Interviewer: What stands out on this target, a polymerase beta nucleotidyltransferase domain-containing protein from Bacteria candidate phyla?

Designer: A phenylalanine on a strand, offering its ring beside a tyrosine and a proline. Every structure and outcome here is a computed prediction, untested by experiment.

Interviewer: The target sequence is: MFSMLDRYIPQIKEVIKDFDPSLRNRYFIFGSSISKERFNDIDIGVIGANASGIRVSDLKEKIEDTTIPYFFDIIDFDSAEKSFTDYVFNNKVLWMN

The starting minibinder, with 92 residues, is: SMLEKILAKLDNMRKGIKEAAIPFIDAYLETLSLLNALKGKDDDIAEIIKQVKEFADKVIKPFEGMLKTINKPISKVTKLVRAERAANGLPN

A model of the two together, with the target as the first chain:
């Protein structure tokens, strides 16, 4: 079955590479966009933003400048609570790098 | 500021485009789910699936085009907001 997320993965990866050319951080998709057939949001997690000094709001601006007809949430996993990050990684994630 | 208000209105227009596209995509995915459940019962089902996918692509591409179009003024106004904030000593 065709997944609407699969239609847009190449663009998402391209934006991440343009945003972080050295791939100093780890990026992944989680949440309803990979667990459900129907979704409104594409949730992207970022690991390493504190050490790299990268602002997740800059990634959000860059990805909003695409033609992707979904809403994006960019979550800084360095500052997120452990119970949340444990929950996310106990479920499926899709690594972008 | 007036520039920040304009940016918020443009952002609302972009949200409206996404909010119009998503219900069509949801209906398309539901239609495919039902058609796939019938796969193997009739040779015509595979052709119907192909036709529905082709139609859906012809609807989705204009939505993508509308987003490309609205992103241009949003990008320009964003730069103006950043310049205004920098001139006033505010973070960007």
């Amino acid at each position: 079955m065709f997944s609407m997320l699969d239609r847009y993965i190449p663009q998402i990866k391209e934006v991440i590479k343009d945003f972080d050319p050295s791939l100093r951080n780890r990026y992944f998709i989680f949440g309803s966009s990979i667990s459900k057939e129907r979704f409104n949001d594409i949730d992207i997690g970022v690991i390493g933003a504190n050490a790299s000094g990268i602002r997740v709001s800059d990634l959000k601006e860059k990805i909003e400048d695409t033609t992707i007809p979904y809403f994006f949430d960019i979550i800084d996993f360095d500052s997120a609570e452990k119970s949340f990050t444990d929950y996310v990684f106990n479920n499926k994630v899709l690594w972008m790098n | 500021s007036m520039l920040e208000k304009i940016l918020a209105k443009l952002d609302n227009m972009r949200k409206g485009i996404k909010e119009a596209a998503i219900p069509f995509i949801d209906a398309y995915l539901e239609t495919l789910s039902l058609l796939n459940a019938l796969k193997g019962k009739d040779d015509d089902i595979a052709e119907i699936i192909k036709q529905v996918k082709e139609f859906a692509d012809k609807v989705i591409k204009p939505f993508e085009g509308m987003l490309k179009t609205i992103n241009k003024p949003i990008s320009k106004v964003t730069k103006l907001v950043r310049a205004e904030r920098a001139a006033n000593g505010l973070p960007n």

How do they meet?

Designer: The binder's first helix covers that ring, target Phe71, and reaches Met4 and Arg38. Its second helix meets target Arg7, Tyr8 and the loop around Thr67. Each step mutates the parent, the best binder so far, and is judged against it.

Interviewer: What happens with Leu29Tyr, Leu67Tyr and Asn71Lys?

Designer: The design ranks far lower, with no reliable placement. In the parent, the leucines rest on target Met4, Thr67 and Pro69, while binder Asn71 hydrogen-bonds to the target's Thr66 backbone. Larger side chains may crowd these spots.

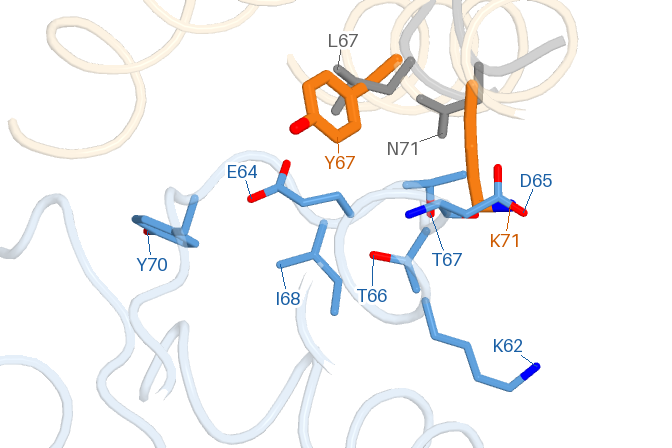
Asn71Lys and Leu67Tyr overlaid on the parent's pose near target Asp65 and Thr67, with old side chains gray, new ones orange and target residues blue. Throughout, dashed lines are the polar contacts of just the one model drawn; a bond that most other predictions lack is treated as absent in the text.

Interviewer: And Tyr28Trp, Glu64Trp and Asn71Leu?

Designer: The modelled interface deteriorates sharply, leaving the pose uncertain. Binder Tyr28 only grazes target Met4, but binder Glu64 pairs with target Arg7 and hydrogen-bonds to Tyr8. Tryptophan cannot supply that charge, nor leucine the asparagine's polar amide.

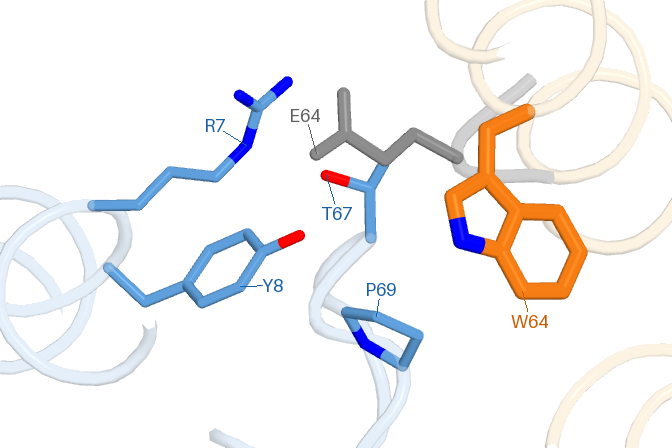
Glu64Trp overlaid on the parent's pose, with target Arg7 and Tyr8.

Interviewer: How about Ala21Pro, Leu29Pro and Asn71Ile?

Designer: This ranks far lower, without a dependable pose. The prolines replace residues near target Pro69 and Met4 and probably disrupt the first helix. Isoleucine also lacks the amide that bonds to the target loop.

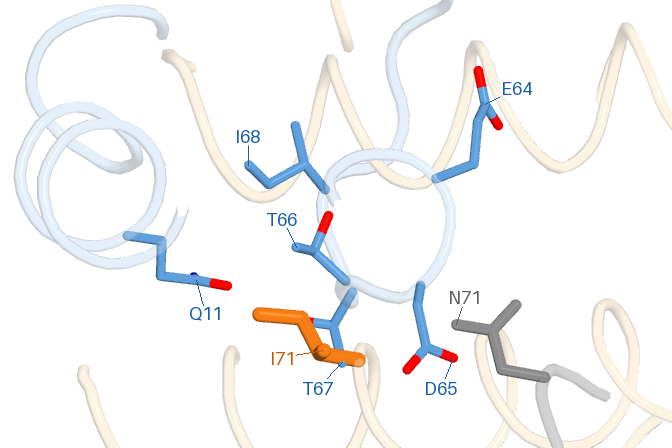
Asn71Ile overlaid on the parent's pose, with target Asp65 and Thr66.

Interviewer: What do Glu30Gln, Asp57Asn and Leu67Gln do?

Designer: The ranking falls steeply, and no convincing complex emerges. Neutral amides replace the acids paired with target Arg38 and Arg7, and a polar group replaces the leucine against Pro69. Any of these could be responsible.

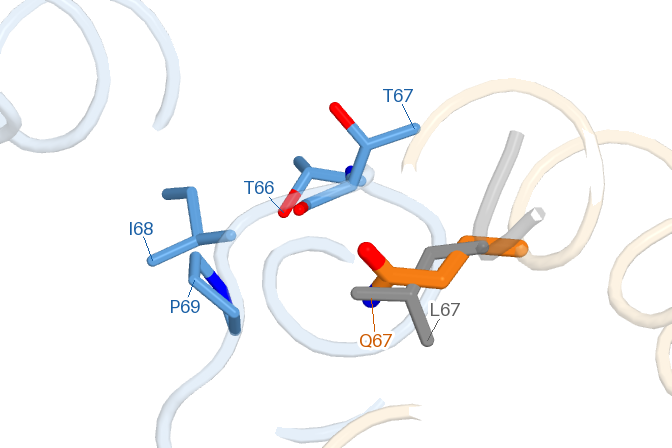
Leu67Gln beside target Thr67 and Pro69.

Interviewer: Next, Asp11Lys, Asp44Glu and Ala56Gly?

Designer: It ranks higher and becomes the parent. None of these positions touches the target consistently, before or after, so contacts don't explain the gain.

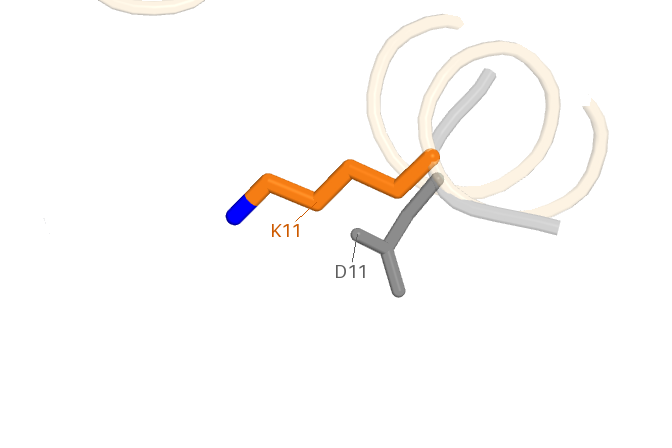
Asp11Lys, with no target residue close enough to draw.

Interviewer: What about Ile25Trp with Asn71Arg?

Designer: The modelled interface deteriorates badly, and the binder has no clear position. Binder Ile25 sits against target Met4, and binder Asn71 against the loop backbone. Both replacements may be too bulky.

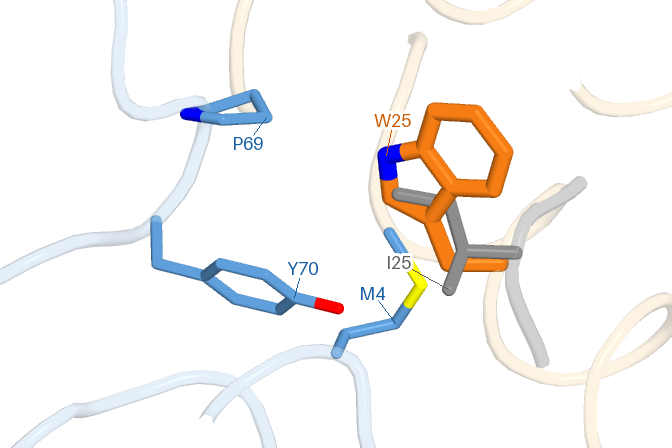
Ile25Trp with target Met4, Pro69 and Tyr70.

Interviewer: And Leu7Arg with Pro23Lys?

Designer: The modelled interface improves, and both mutations carry forward. Neither makes steady contact, though removing proline may regularize the helix. Elsewhere, binder Arg14 gains a salt bridge to target Asp65, and binder Asn71 bonds to that residue's backbone. Binder Lys18 stops leaning on target Tyr70.

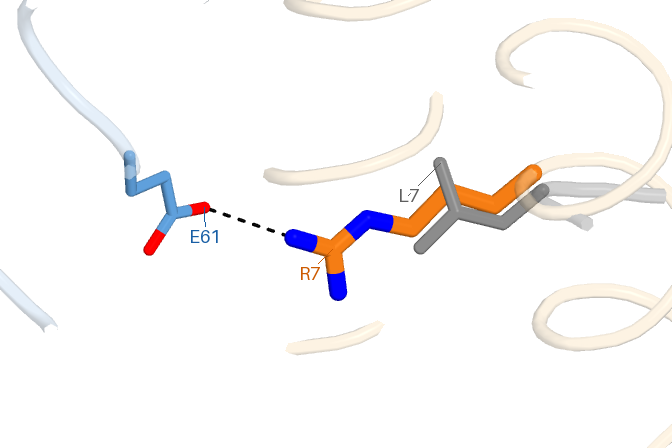
Leu7Arg near target Glu61.

Interviewer: How do Lys15Arg and Glu54Asp fare?

Designer: They rank about level, so the parent stays. Arginine lies against target Phe71 as lysine does, plausibly because both have long hydrocarbon stems. Binder position 54 remains out of contact.

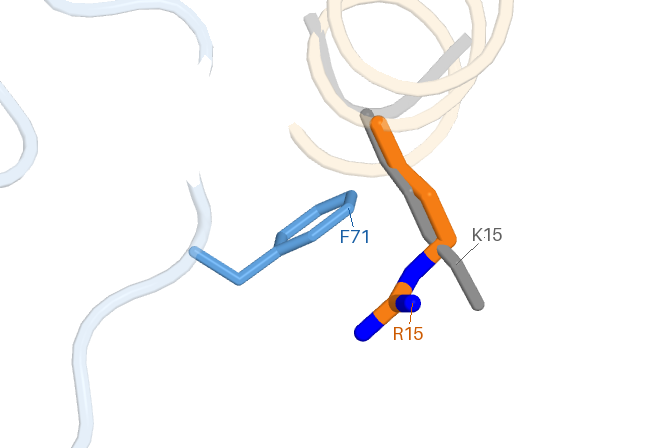
Lys15Arg beside target Phe71.

Interviewer: What follows from Ile22Val, Ile60Gly and Glu64Ala?

Designer: A far lower rank and no trustworthy pose. Binder Ile22 nestles against target Asn40, Tyr70 and Phe71, and binder Ile60 against Met4 and Arg7. Trimming both, while removing the acid that holds target Arg7 and Tyr8, probably strips too much support.

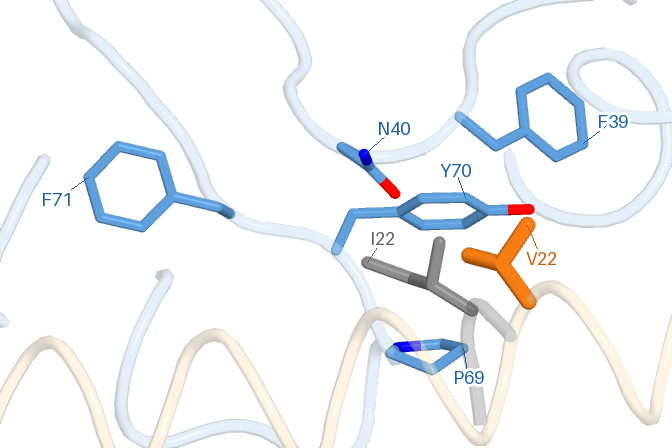
Ile22Val with target Asn40, Tyr70 and Phe71.

Interviewer: And Lys18Glu, Glu30Trp and Leu32Ile?

Designer: This ranks far lower. Binder residue 18 keeps target Phe71 but loses Pro69 and its hydrogen bond to the Tyr70 backbone. Tryptophan touches target Arg38 without a salt bridge, and binder position 32 makes no steady contact. New pairings, including binder Asp26 with Arg38, apparently cannot compensate.

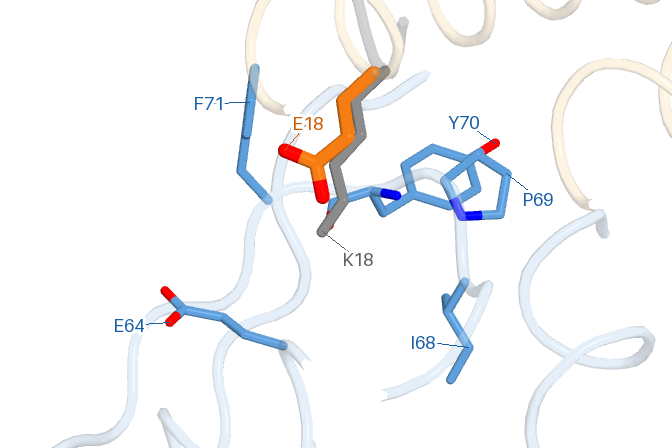
Lys18Glu with target Pro69, Tyr70 and Phe71.

Interviewer: What about Ala21Val, Leu32Val and Glu64Asp?

Designer: The modelled interface deteriorates. Binder Val21 gains packing against target Pro69 while binder Leu67 loses it, and position 32 stays out of contact. The aspartate keeps target Thr67 but loses Arg7 and Tyr8, suggesting that reach matters as well as charge.

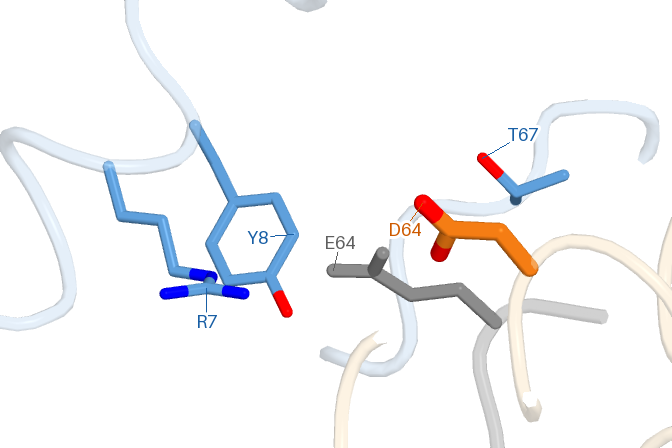
Glu64Asp with target Arg7, Tyr8 and Thr67.

Interviewer: Now Arg14Lys, Leu32Tyr and Asn36Leu?

Designer: The rank is essentially unchanged, and the parent remains. Lysine keeps the hydrogen bond to the target's Glu64 backbone and moves its salt bridge from Asp65 to Glu64, seemingly an even trade. The other two make no lasting contact.

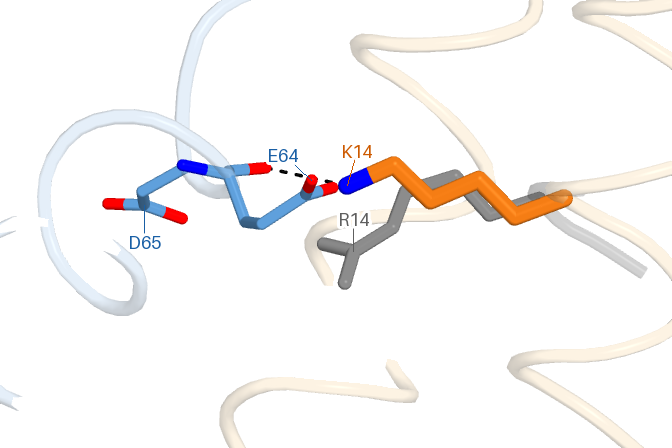
Arg14Lys with target Glu64 and Asp65.

Interviewer: And Arg14Gln, Pro62Lys and Ser75Glu?

Designer: This ranks higher, giving a new parent. Glutamine keeps the bond to the target's Glu64 backbone and hydrogen-bonds to Asp65, while binder Lys11 now pairs with both acids. Binder Lys18 switches its backbone partner from target Tyr70 to Glu64. The other mutations lack steady contacts, but losing another helical proline might help, so the credit cannot be assigned.

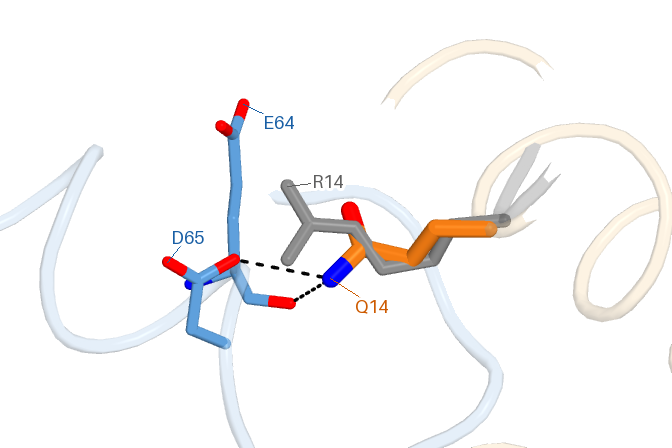
Arg14Gln with target Glu64 and Asp65.

Interviewer: What do Lys15Ser, Ile22Val and Ile25Leu bring?

Designer: A lower rank. Serine hardly reaches target Phe71, valine keeps the same partners with a smaller side chain, and leucine adds target Tyr70 to Met4. Thinner cover over the phenylalanine is a plausible cause.

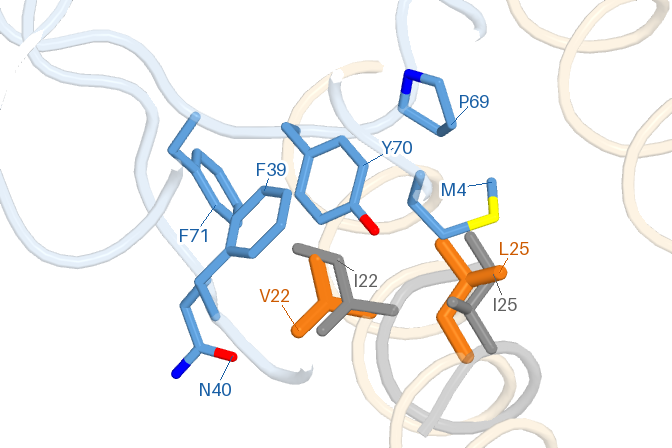
Ile22Val and Ile25Leu with target Met4, Tyr70 and Phe71.

Interviewer: How about Lys18Glu, Glu19Arg and Glu64Arg?

Designer: The modelled interface deteriorates severely, with no credible placement. All three reverse a charge. Binder positions 18 and 19 border target Phe71, with 18 also near target Glu64, and the new arginine at binder 64 would face target Arg7. Repulsion seems likely.

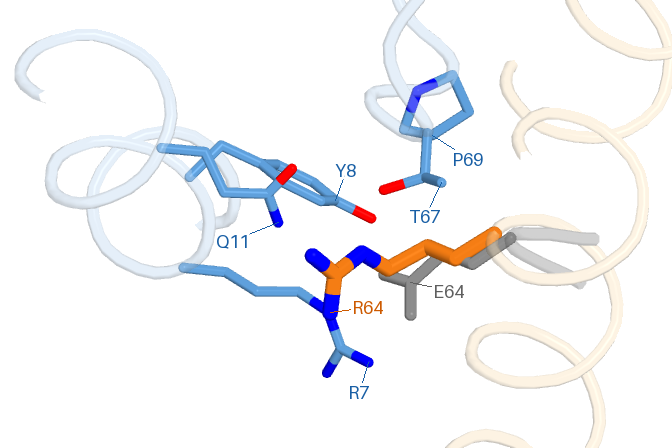
Glu64Arg overlaid on the parent's pose, with target Arg7 and Tyr8.

Interviewer: And Arg7Lys with Leu67Met?

Designer: The pair ranks lower. The lysine turns a glancing contact with target Glu61 into a salt bridge, while methionine keeps target Thr67 but loses Pro69. Branched leucine may fit there better, although binder Ala21 picks up the proline.

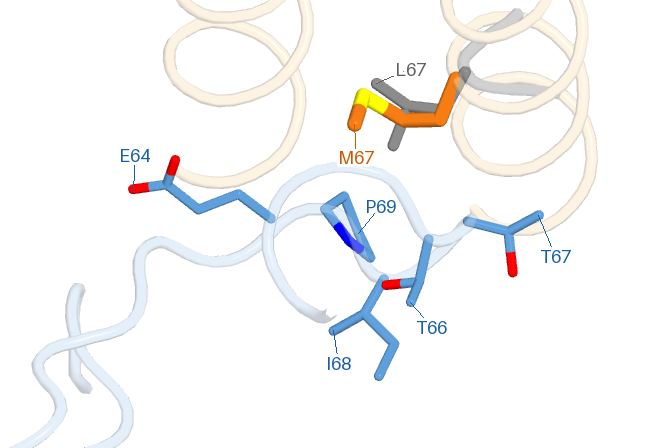
Leu67Met with target Thr67 and Pro69.

Interviewer: Which design comes out best?

Designer: The one from step 13, which ranks far higher than the start and has a confidently predicted interface. It carries Leu7Arg, Asp11Lys, Arg14Gln, Pro23Lys, Asp44Glu, Ala56Gly, Pro62Lys and Ser75Glu.

Its sequence is: SMLEKIRAKLKNMQKGIKEAAIKFIDAYLETLSLLNALKGKDDEIAEIIKQVKEFGDKVIKKFEGMLKTINKPIEKVTKLVRAERAANGLPN

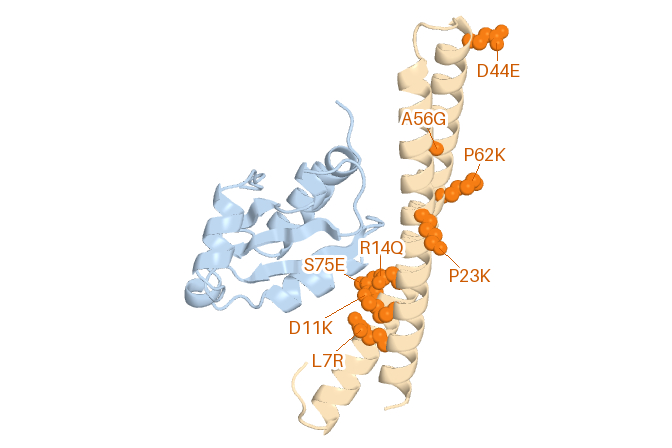
The final complex, with the target pale blue, the binder pale orange and side chains differing from the start as orange spheres.

Interviewer: So what does this target want?

Designer: With the caution that mutations always come in groups, the predictions favor hydrophobic side chains of moderate size: binder Ile22 on target Tyr70 and Phe71, Ile25, Leu29 and Ile60 on Met4, and Leu67 on Thr67 and Pro69. Long side chains at binder 15, 18 and 19 also cover Phe71.

Around that core, they favor acids at binder 30 for target Arg38 and at 57 and 64 for target Arg7, with glutamate at 64 also reaching Tyr8. The target's acidic stretch, Glu61 to Asp65, and the adjoining backbone suit cations and hydrogen-bond donors: binder Lys11, Gln14, Lys18, Asn71 and Arg82. They weigh against helical prolines, bulky replacements in packed spots, trimming the core, and reversing or removing paired charges.